# Reading a minibinder's interface with a bacterial dehydratase

The starting design was an 86-residue minibinder that lay against 3-hydroxyacyl-ACP dehydratase from Streptomyces, holding it with helices and a strand. All structures and outcomes here are unverified predictions from a structural model, with nothing measured.

Target sequence: MTTTREFCTPVDGTPEVTDPGTGEGPARTVVLVEPSEKVFAGHYPGFPIFPGVCIIEYVHHSALATLPEPGDDWMLAAIESTRFLSPVFPGNTITTELTWSKVKDSDALRCKAVASSERGKSAQIKLRFERRGNR

Starting binder: SRILRRLRRFLRRRGLEEFIEEVEEAFEEVRSNPDLRLTIEYDESEDEDIEDAFLVDALIDAVYLYRYARSRGIRVRITISFRKRR

This is the structural model for those sequences.
Amino acid sequence: MTTTREFCTPVDGTPEVTDPGTGEGPARTVVLVEPSEKVFAGHYPGFPIFPGVCIIEYVHHSALATLPEPGDDWMLAAIESTRFLSPVFPGNTITTELTWSKVKDSDALRCKAVASSERGKSAQIKLRFERRGNR
Amino acid sequence: SRILRRLRRFLRRRGLEEFIEEVEEAFEEVRSNPDLRLTIEYDESEDEDIEDAFLVDALIDAVYLYRYARSRGIRVRITISFRKRR
Repeated sequence: MTTTREFCTPVDGTPEVTDPGTGEGPARTVVLVEPSEKVFAGHYPGFPIFPGVCIIEYVHHSALATLPEPGDDWMLAAIESTRFLSPVFPGNTITTELTWSKVKDSDALRCKAVASSERGKSAQIKLRFERRGNR
Repeated sequence: SRILRRLRRFLRRRGLEEFIEEVEEAFEEVRSNPDLRLTIEYDESEDEDIEDAFLVDALIDAVYLYRYARSRGIRVRITISFRKRR
């Protein structure tokens, strides 16, 4: 069995779902970027910045935790867009809002995510999920 | 490139010279890869060190994410929004 908790890079935290998005709005998660996250030792000495890829990893975790349809056969098929907008620093909190939609004429799902910190929007991401074996 | 000279100066000033080659390689890939895009805005109110650190990270991370996603068969497009002091 293969773990799928990590997408492209390890992170030390786990986003908490504060709104699963089953009601009238987007899903929401929060995660505190601990100053003790292992990545800061090398990124960068004397000037710690939370890597953009770690923000993406937290967004991916949040997407998996808020999928609107059940199934263990969802696979990430595309990162349709990613915008890196502003840095995140140790001690910041990342709040991610995720808006899910069905792709027209398809079984695929699209997730539009906006990750924000105390400094404003840090990343905007559009993800496309498809079921394995659905071609 | 004026951006590369600025980033080299920042990295040297901060004792981060070991990252210069990686940033230069990432910058060149972003310039030559149609799936990666750098957009530049000028805003004189921004802290230059924060902007430079952001751009260093964003360039390296965009190339890393692109290569990682492509190796997995995942389509990917990335934009870096950089604010630059005039």

The binder's first two helices met a target loop bearing Tyr44, Pro45 and Phe47. Its third helix ran from target Phe89 and Arg119, past Phe84 and Gly52, to Phe7. Its second strand and the preceding loop paired, backbone to backbone, with the target strand from Ala77 to Phe84.

Each round mutated the template, meaning the best design so far, and was compared with it. Mutations always name binder residues.

## The third helix and the paired strand

In round 1, the model indicated that Phe10Met/Leu65Val likely diminished binding. The binder's Phe10 had rested against target Phe47, and methionine made no lasting contact there. At position 65, the shorter valine kept target Phe7 and Ile56 but exchanged Ile79 for Val53. Losing the meeting of aromatic rings may have mattered, although the two mutations could not be separated.

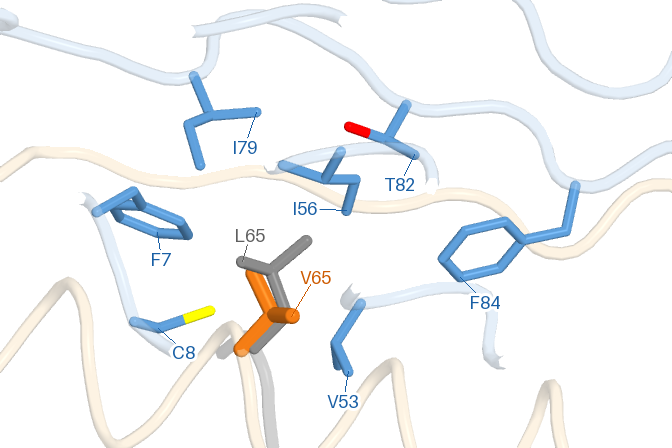
Leu65Val near target Phe7, Val53, Ile56 and Ile79, with the old side chain in gray, the new one in orange and target residues in blue. In every panel, a dashed line is a polar contact in that particular model; the text follows the consensus of the predictions, so the two can differ.

The Ala53Met/Leu65Phe variant of round 2 was thought to leave the binder less able to bind. Methionine added target Tyr44 to alanine's contact with Phe47, while the ring at 65 traded target Phe7 for Val53. The binder's Asp57 gained a hydrogen bond to target Tyr44 but stopped nestling against His43 and Pro51. The added bulk may have disturbed the helix's seating.

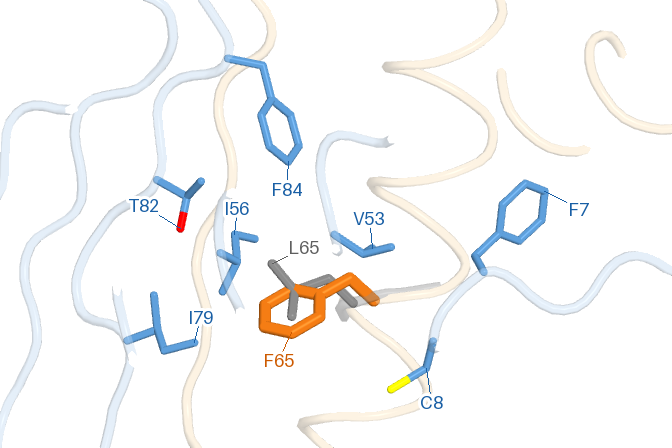
Leu65Phe among target Phe7, Val53, Ile56 and Ile79.

Round 3 brought Arg75Val/Ile78Leu, best thought of as a predicted downgrade. Valine kept arginine's backbone hydrogen bonds and removed a positive charge near target Arg128, which would ordinarily help. However, Leu78 reached only target Thr82, where isoleucine had also reached Phe84. That loss, or leucine's weaker preference for strands, may have outweighed any electrostatic relief.

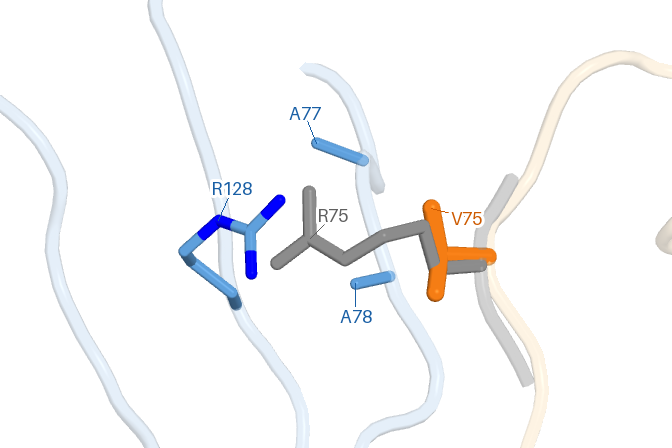
Arg75Val beside target Ala77, Ala78 and Arg128.

In round 4, Val56Ile/Ile78Val appeared to render the binder less potent than the template. Although larger than valine, the binder's Ile56 only grazed target Tyr44. Its Val78 still met target Thr82 and Phe84, with less hydrocarbon to bury. Even conservative swaps could apparently loosen the fit.

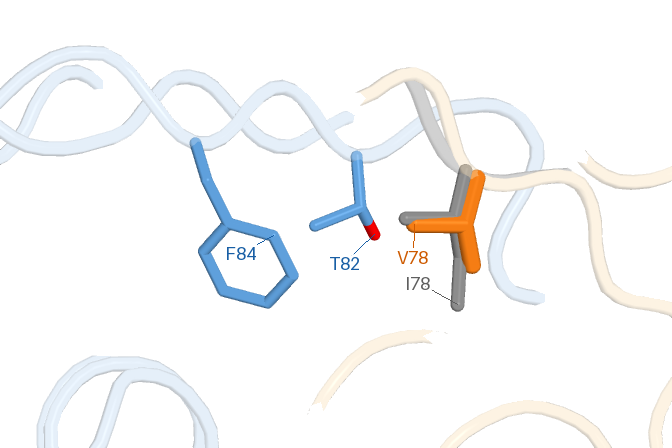
Ile78Val next to target Thr82 and Phe84.

## The second helix and the loop before the strand

According to the model, round 5's Phe19Val/Arg37Gln/Ile80Val likely weakened binding. The binder's Phe19 had lain against target Tyr44 and Pro45, both good partners for an aromatic ring, and valine lost them. Position 37 stayed off the target and position 80 only brushed target Phe84, so the missing ring was the most plausible cause.

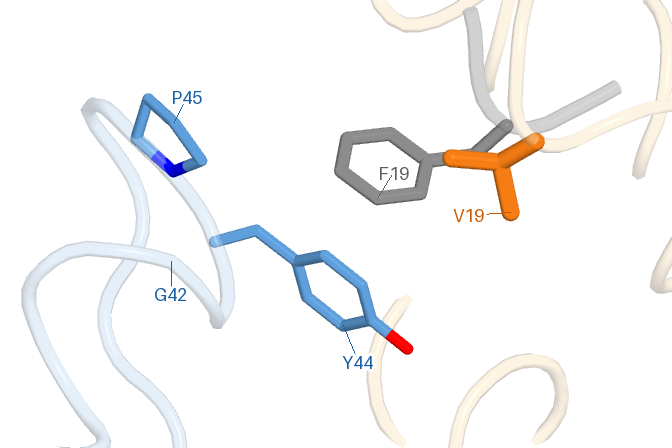
Phe19Val facing target Gly42, Tyr44 and Pro45.

Round 6's Phe19Tyr/Arg75Met variant was expected to bind less well. Tyrosine kept target Tyr44 but lost Pro45, as did the binder's Leu16. Met75 gained contact with target Glu80 but gave up the backbone hydrogen bond to Ala77. Either site could have been responsible, and the original design remained the template.

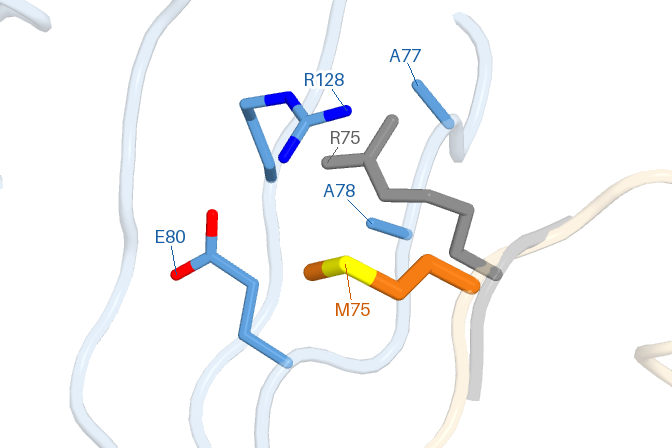
Arg75Met near target Ala77, Ala78, Glu80 and Arg128.

In round 7, Ile40Gln/Asp61Ser/Ile74Met amounted to a predicted upgrade. Serine preserved aspartate's hydrogen bonds to the backbone of target Gly52 and Val53, and now sat against Gly52 and Phe84. A small neutral hydroxyl may have suited this largely nonpolar spot better than a carboxylate, which is costly to bury.

Met74 kept target Ala78 and exchanged Phe7 and Leu76 for Ala77, while position 40 stayed off the interface. Elsewhere, the binder's Glu46 formed a salt bridge with target Arg119, and its Leu65 came to rest on target Thr82. No mutation could be credited alone, and all three passed into the new template.

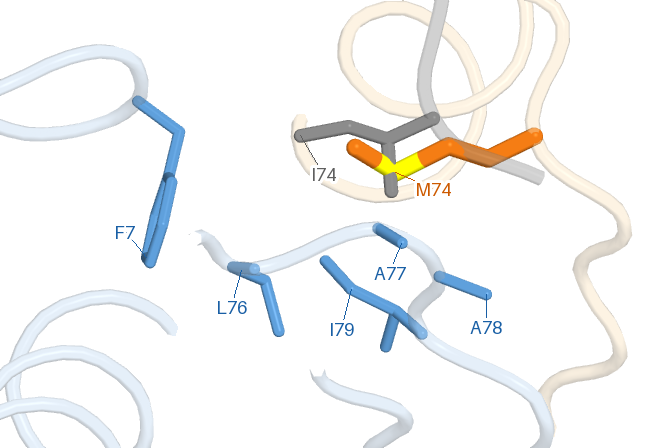
Ile74Met with target Phe7, Leu76, Ala77, Ala78 and Ile79.

## Along the face of the third helix

Round 8's Ile50Glu/Val76Thr appeared to make the binder more potent. The binder's Ile50 had leaned on target Phe89 and Arg119. Glutamate kept Phe89 and took over the salt bridge to Arg119 from the binder's Glu46.

Val76 had only skimmed the target in this template, whereas the similarly shaped threonine hydrogen-bonded to the backbone of target Ile79. The binder's Arg77 also gained a backbone bond to target Glu80. Both mutations supplied a polar partner where one could be used, which plausibly explained the gain, and both were carried forward.

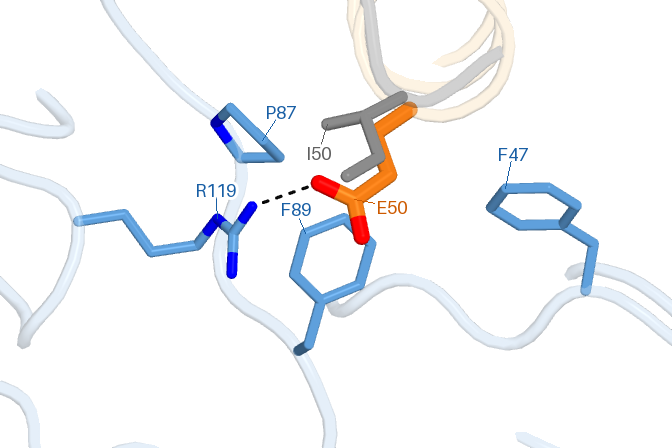
Ile50Glu near target Phe47, Pro87, Phe89 and Arg119.

In round 9, the model suggested that Phe19Arg/Phe54Glu/Leu65Phe greatly diminished binding. Arg19 abandoned target Tyr44 and Pro45. The binder's Phe54 had covered target Phe84, Leu85, Ser86 and Pro87, but glutamate retained only Pro87. Phe65 moved from target Thr82 toward Phe7, Val53 and Ile56. Putting charges in place of aromatic rings on nonpolar surfaces probably accounted for much of the drop.

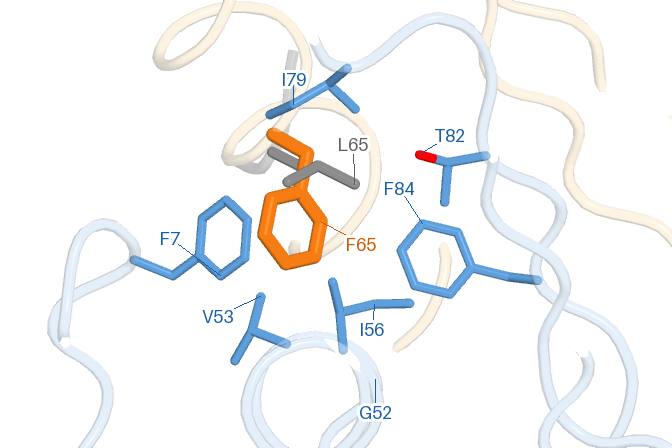
Leu65Phe with target Phe7, Val53, Ile56, Ile79 and Thr82.

The Ser61Phe/Tyr64Val/Arg75Tyr variant of round 10 was thought to be less able to bind. Phe61 reached target His43, Pro51 and Val53, but could not make serine's hydrogen bonds. Val64 lost tyrosine's contact and hydrogen bond with target Phe7, while position 75 remained marginal. The extra bulk at 61 may have been poor compensation for the lost bonds.

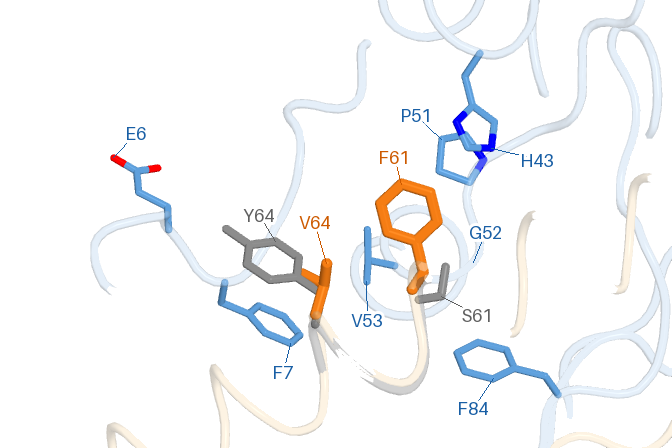
Ser61Phe and Tyr64Val near target Phe7, His43, Pro51, Gly52 and Val53.

Round 11's Glu41Asp/Ile60Ser was best regarded as neutral for predicted binding. Position 41 stayed away from the target, and position 60 only grazed target Tyr44 with either side chain. Little was at stake at these sites, and the template was retained.

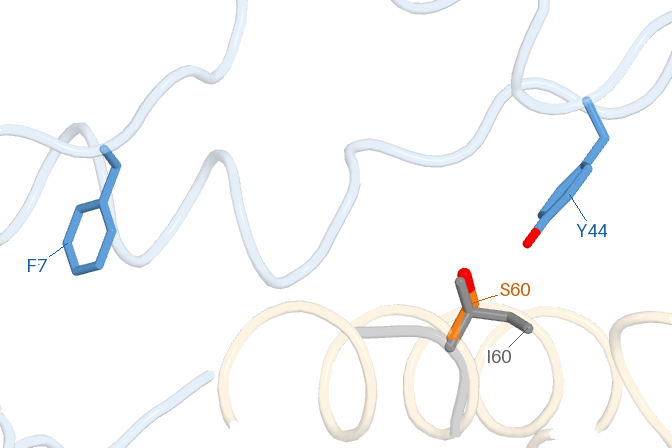
Ile60Ser near target Phe7 and Tyr44.

In round 12, Arg14Met/Phe54Asp seemed to leave the binder less potent in the model. Methionine preserved arginine's contact with target Phe47. Aspartate, like glutamate before it, kept only target Pro87, and the binder's Phe10 again came away from target Phe47. This strengthened the inference that an acid was ill suited to position 54.

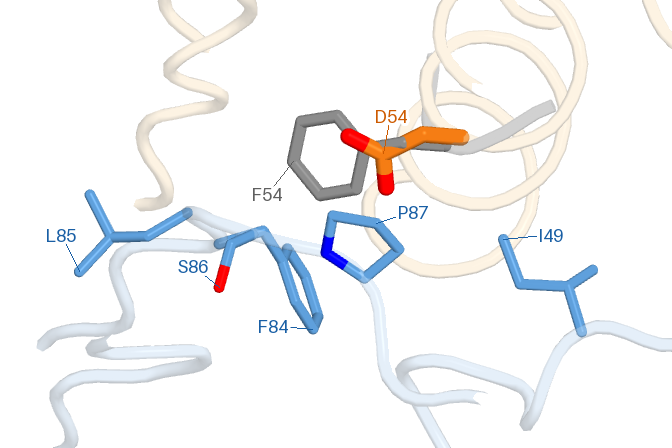
Phe54Asp facing target Phe84, Leu85, Ser86 and Pro87.

From the model's account, round 13's Phe54Leu/Ser61Ala/Tyr64His likely reduced binding. Leucine held target Leu85 through Pro87 but missed Phe84. Ala61 stayed against target Gly52 and Phe84 without serine's hydrogen bonds. His64 still bonded to the backbone of target Phe7 but no longer lay against that residue. Each mutation surrendered something, so the cost could not be assigned.

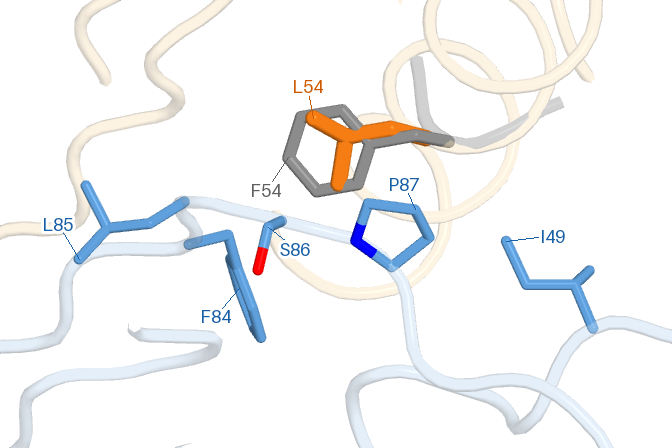
Phe54Leu beside target Phe84, Leu85, Ser86 and Pro87.

## The strand edge and the helical contacts

Round 14's Tyr64Val/Thr79Trp variant was expected to bind about as well as the template. Val64 touched target Val53 but lost Phe7. Trp79 kept the backbone bonds to target Thr82 and Phe84 and added contact with Arg83. Either the binder's Tyr64 mattered little or tryptophan offset its loss. The template stayed as it was.

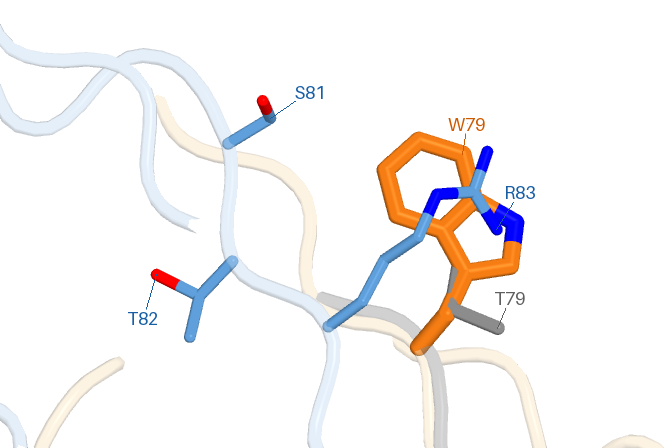
Thr79Trp alongside target Ser81, Thr82 and Arg83.

In round 15, Glu41Asp/Phe54Met/Asp57Ser came out as a large predicted downgrade. Position 41 remained off the interface, and methionine, like leucine, missed target Phe84. The binder's Asp57 had hydrogen-bonded to target His43 and the backbone of Gly52 while fitting against Ile49 and Pro51. The shorter serine kept only glancing contacts. Losing that polar anchor together with the ring at 54 probably explained the size of the drop.

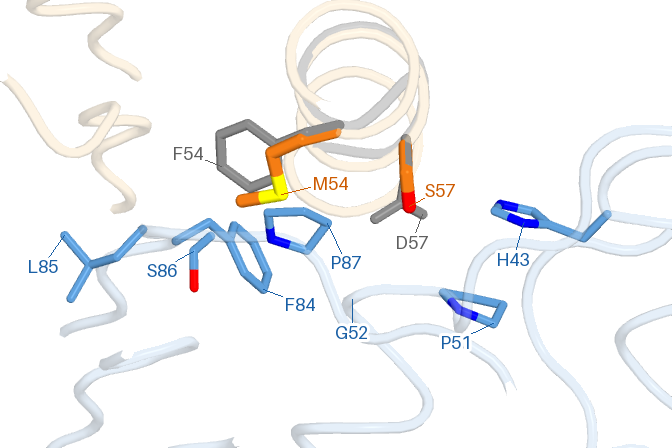
Asp57Ser and Phe54Met with target His43, Pro51, Gly52 and Phe84 through Pro87.

Round 16's Leu16Val/Tyr64Phe appeared to leave the binder about equally potent. Val16 kept target Pro45 and exchanged Tyr44 for Phe47. Phe64 stayed against target Phe7 and Val53 without tyrosine's hydrogen bond, suggesting that the hydroxyl was dispensable. Neither mutation was carried forward.

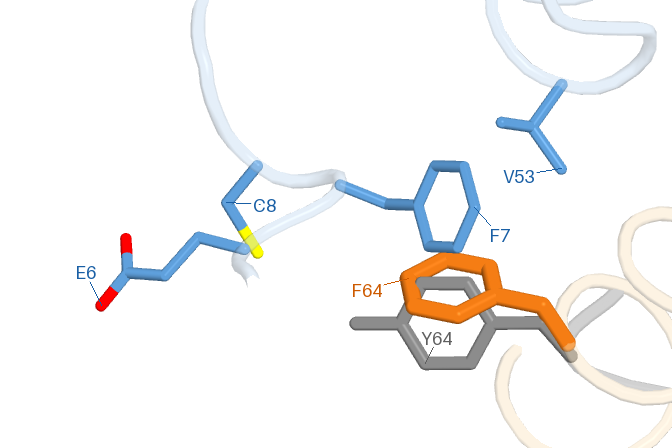
Tyr64Phe near target Glu6, Phe7, Cys8 and Val53.

## What the target wants

The best design was the template from round 8, carrying Ile40Gln/Ile50Glu/Asp61Ser/Ile74Met/Val76Thr. Its predicted binding was far better than that of the start, and its interface was modelled with confidence.

Best binder: SRILRRLRRFLRRRGLEEFIEEVEEAFEEVRSNPDLRLTQEYDESEDEDEEDAFLVDALISAVYLYRYARSRGMRTRITISFRKRR

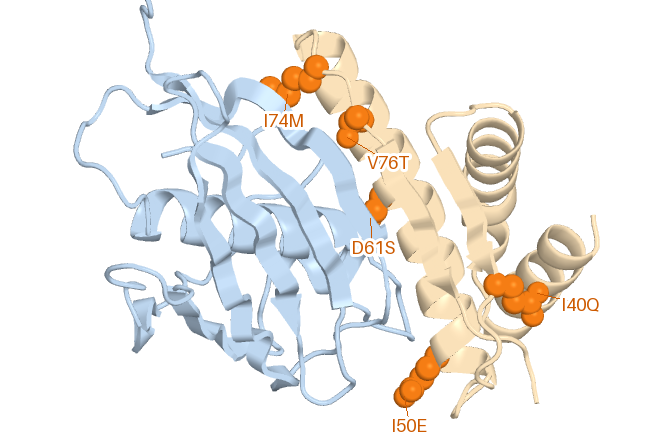
The whole complex, with the target in pale blue, the binder in pale orange and side chains that differ from the start as orange spheres.

Because mutations came in groups, preferences at single positions remained inferences. The predictions favored phenylalanine at binder position 54, covering target Phe84 through Pro87, and at positions 10 and 19, against the target's Tyr44 to Phe47 loop. Between these nonpolar patches they favored Asp57 and a small hydroxyl at 61, satisfying target His43 and the backbone of Gly52 and Val53.

They also favored an acid at binder position 50 opposite target Arg119, along with Met74, Thr76 and Ile78 beside an intact strand pairing. Binder positions 16, 41, 60, 64 and 79 appeared more tolerant. The predictions argued against charges at binder positions 19 and 54, bulky rings at 61 or 65, and side chains at 57 or 61 that gave up their hydrogen bonds.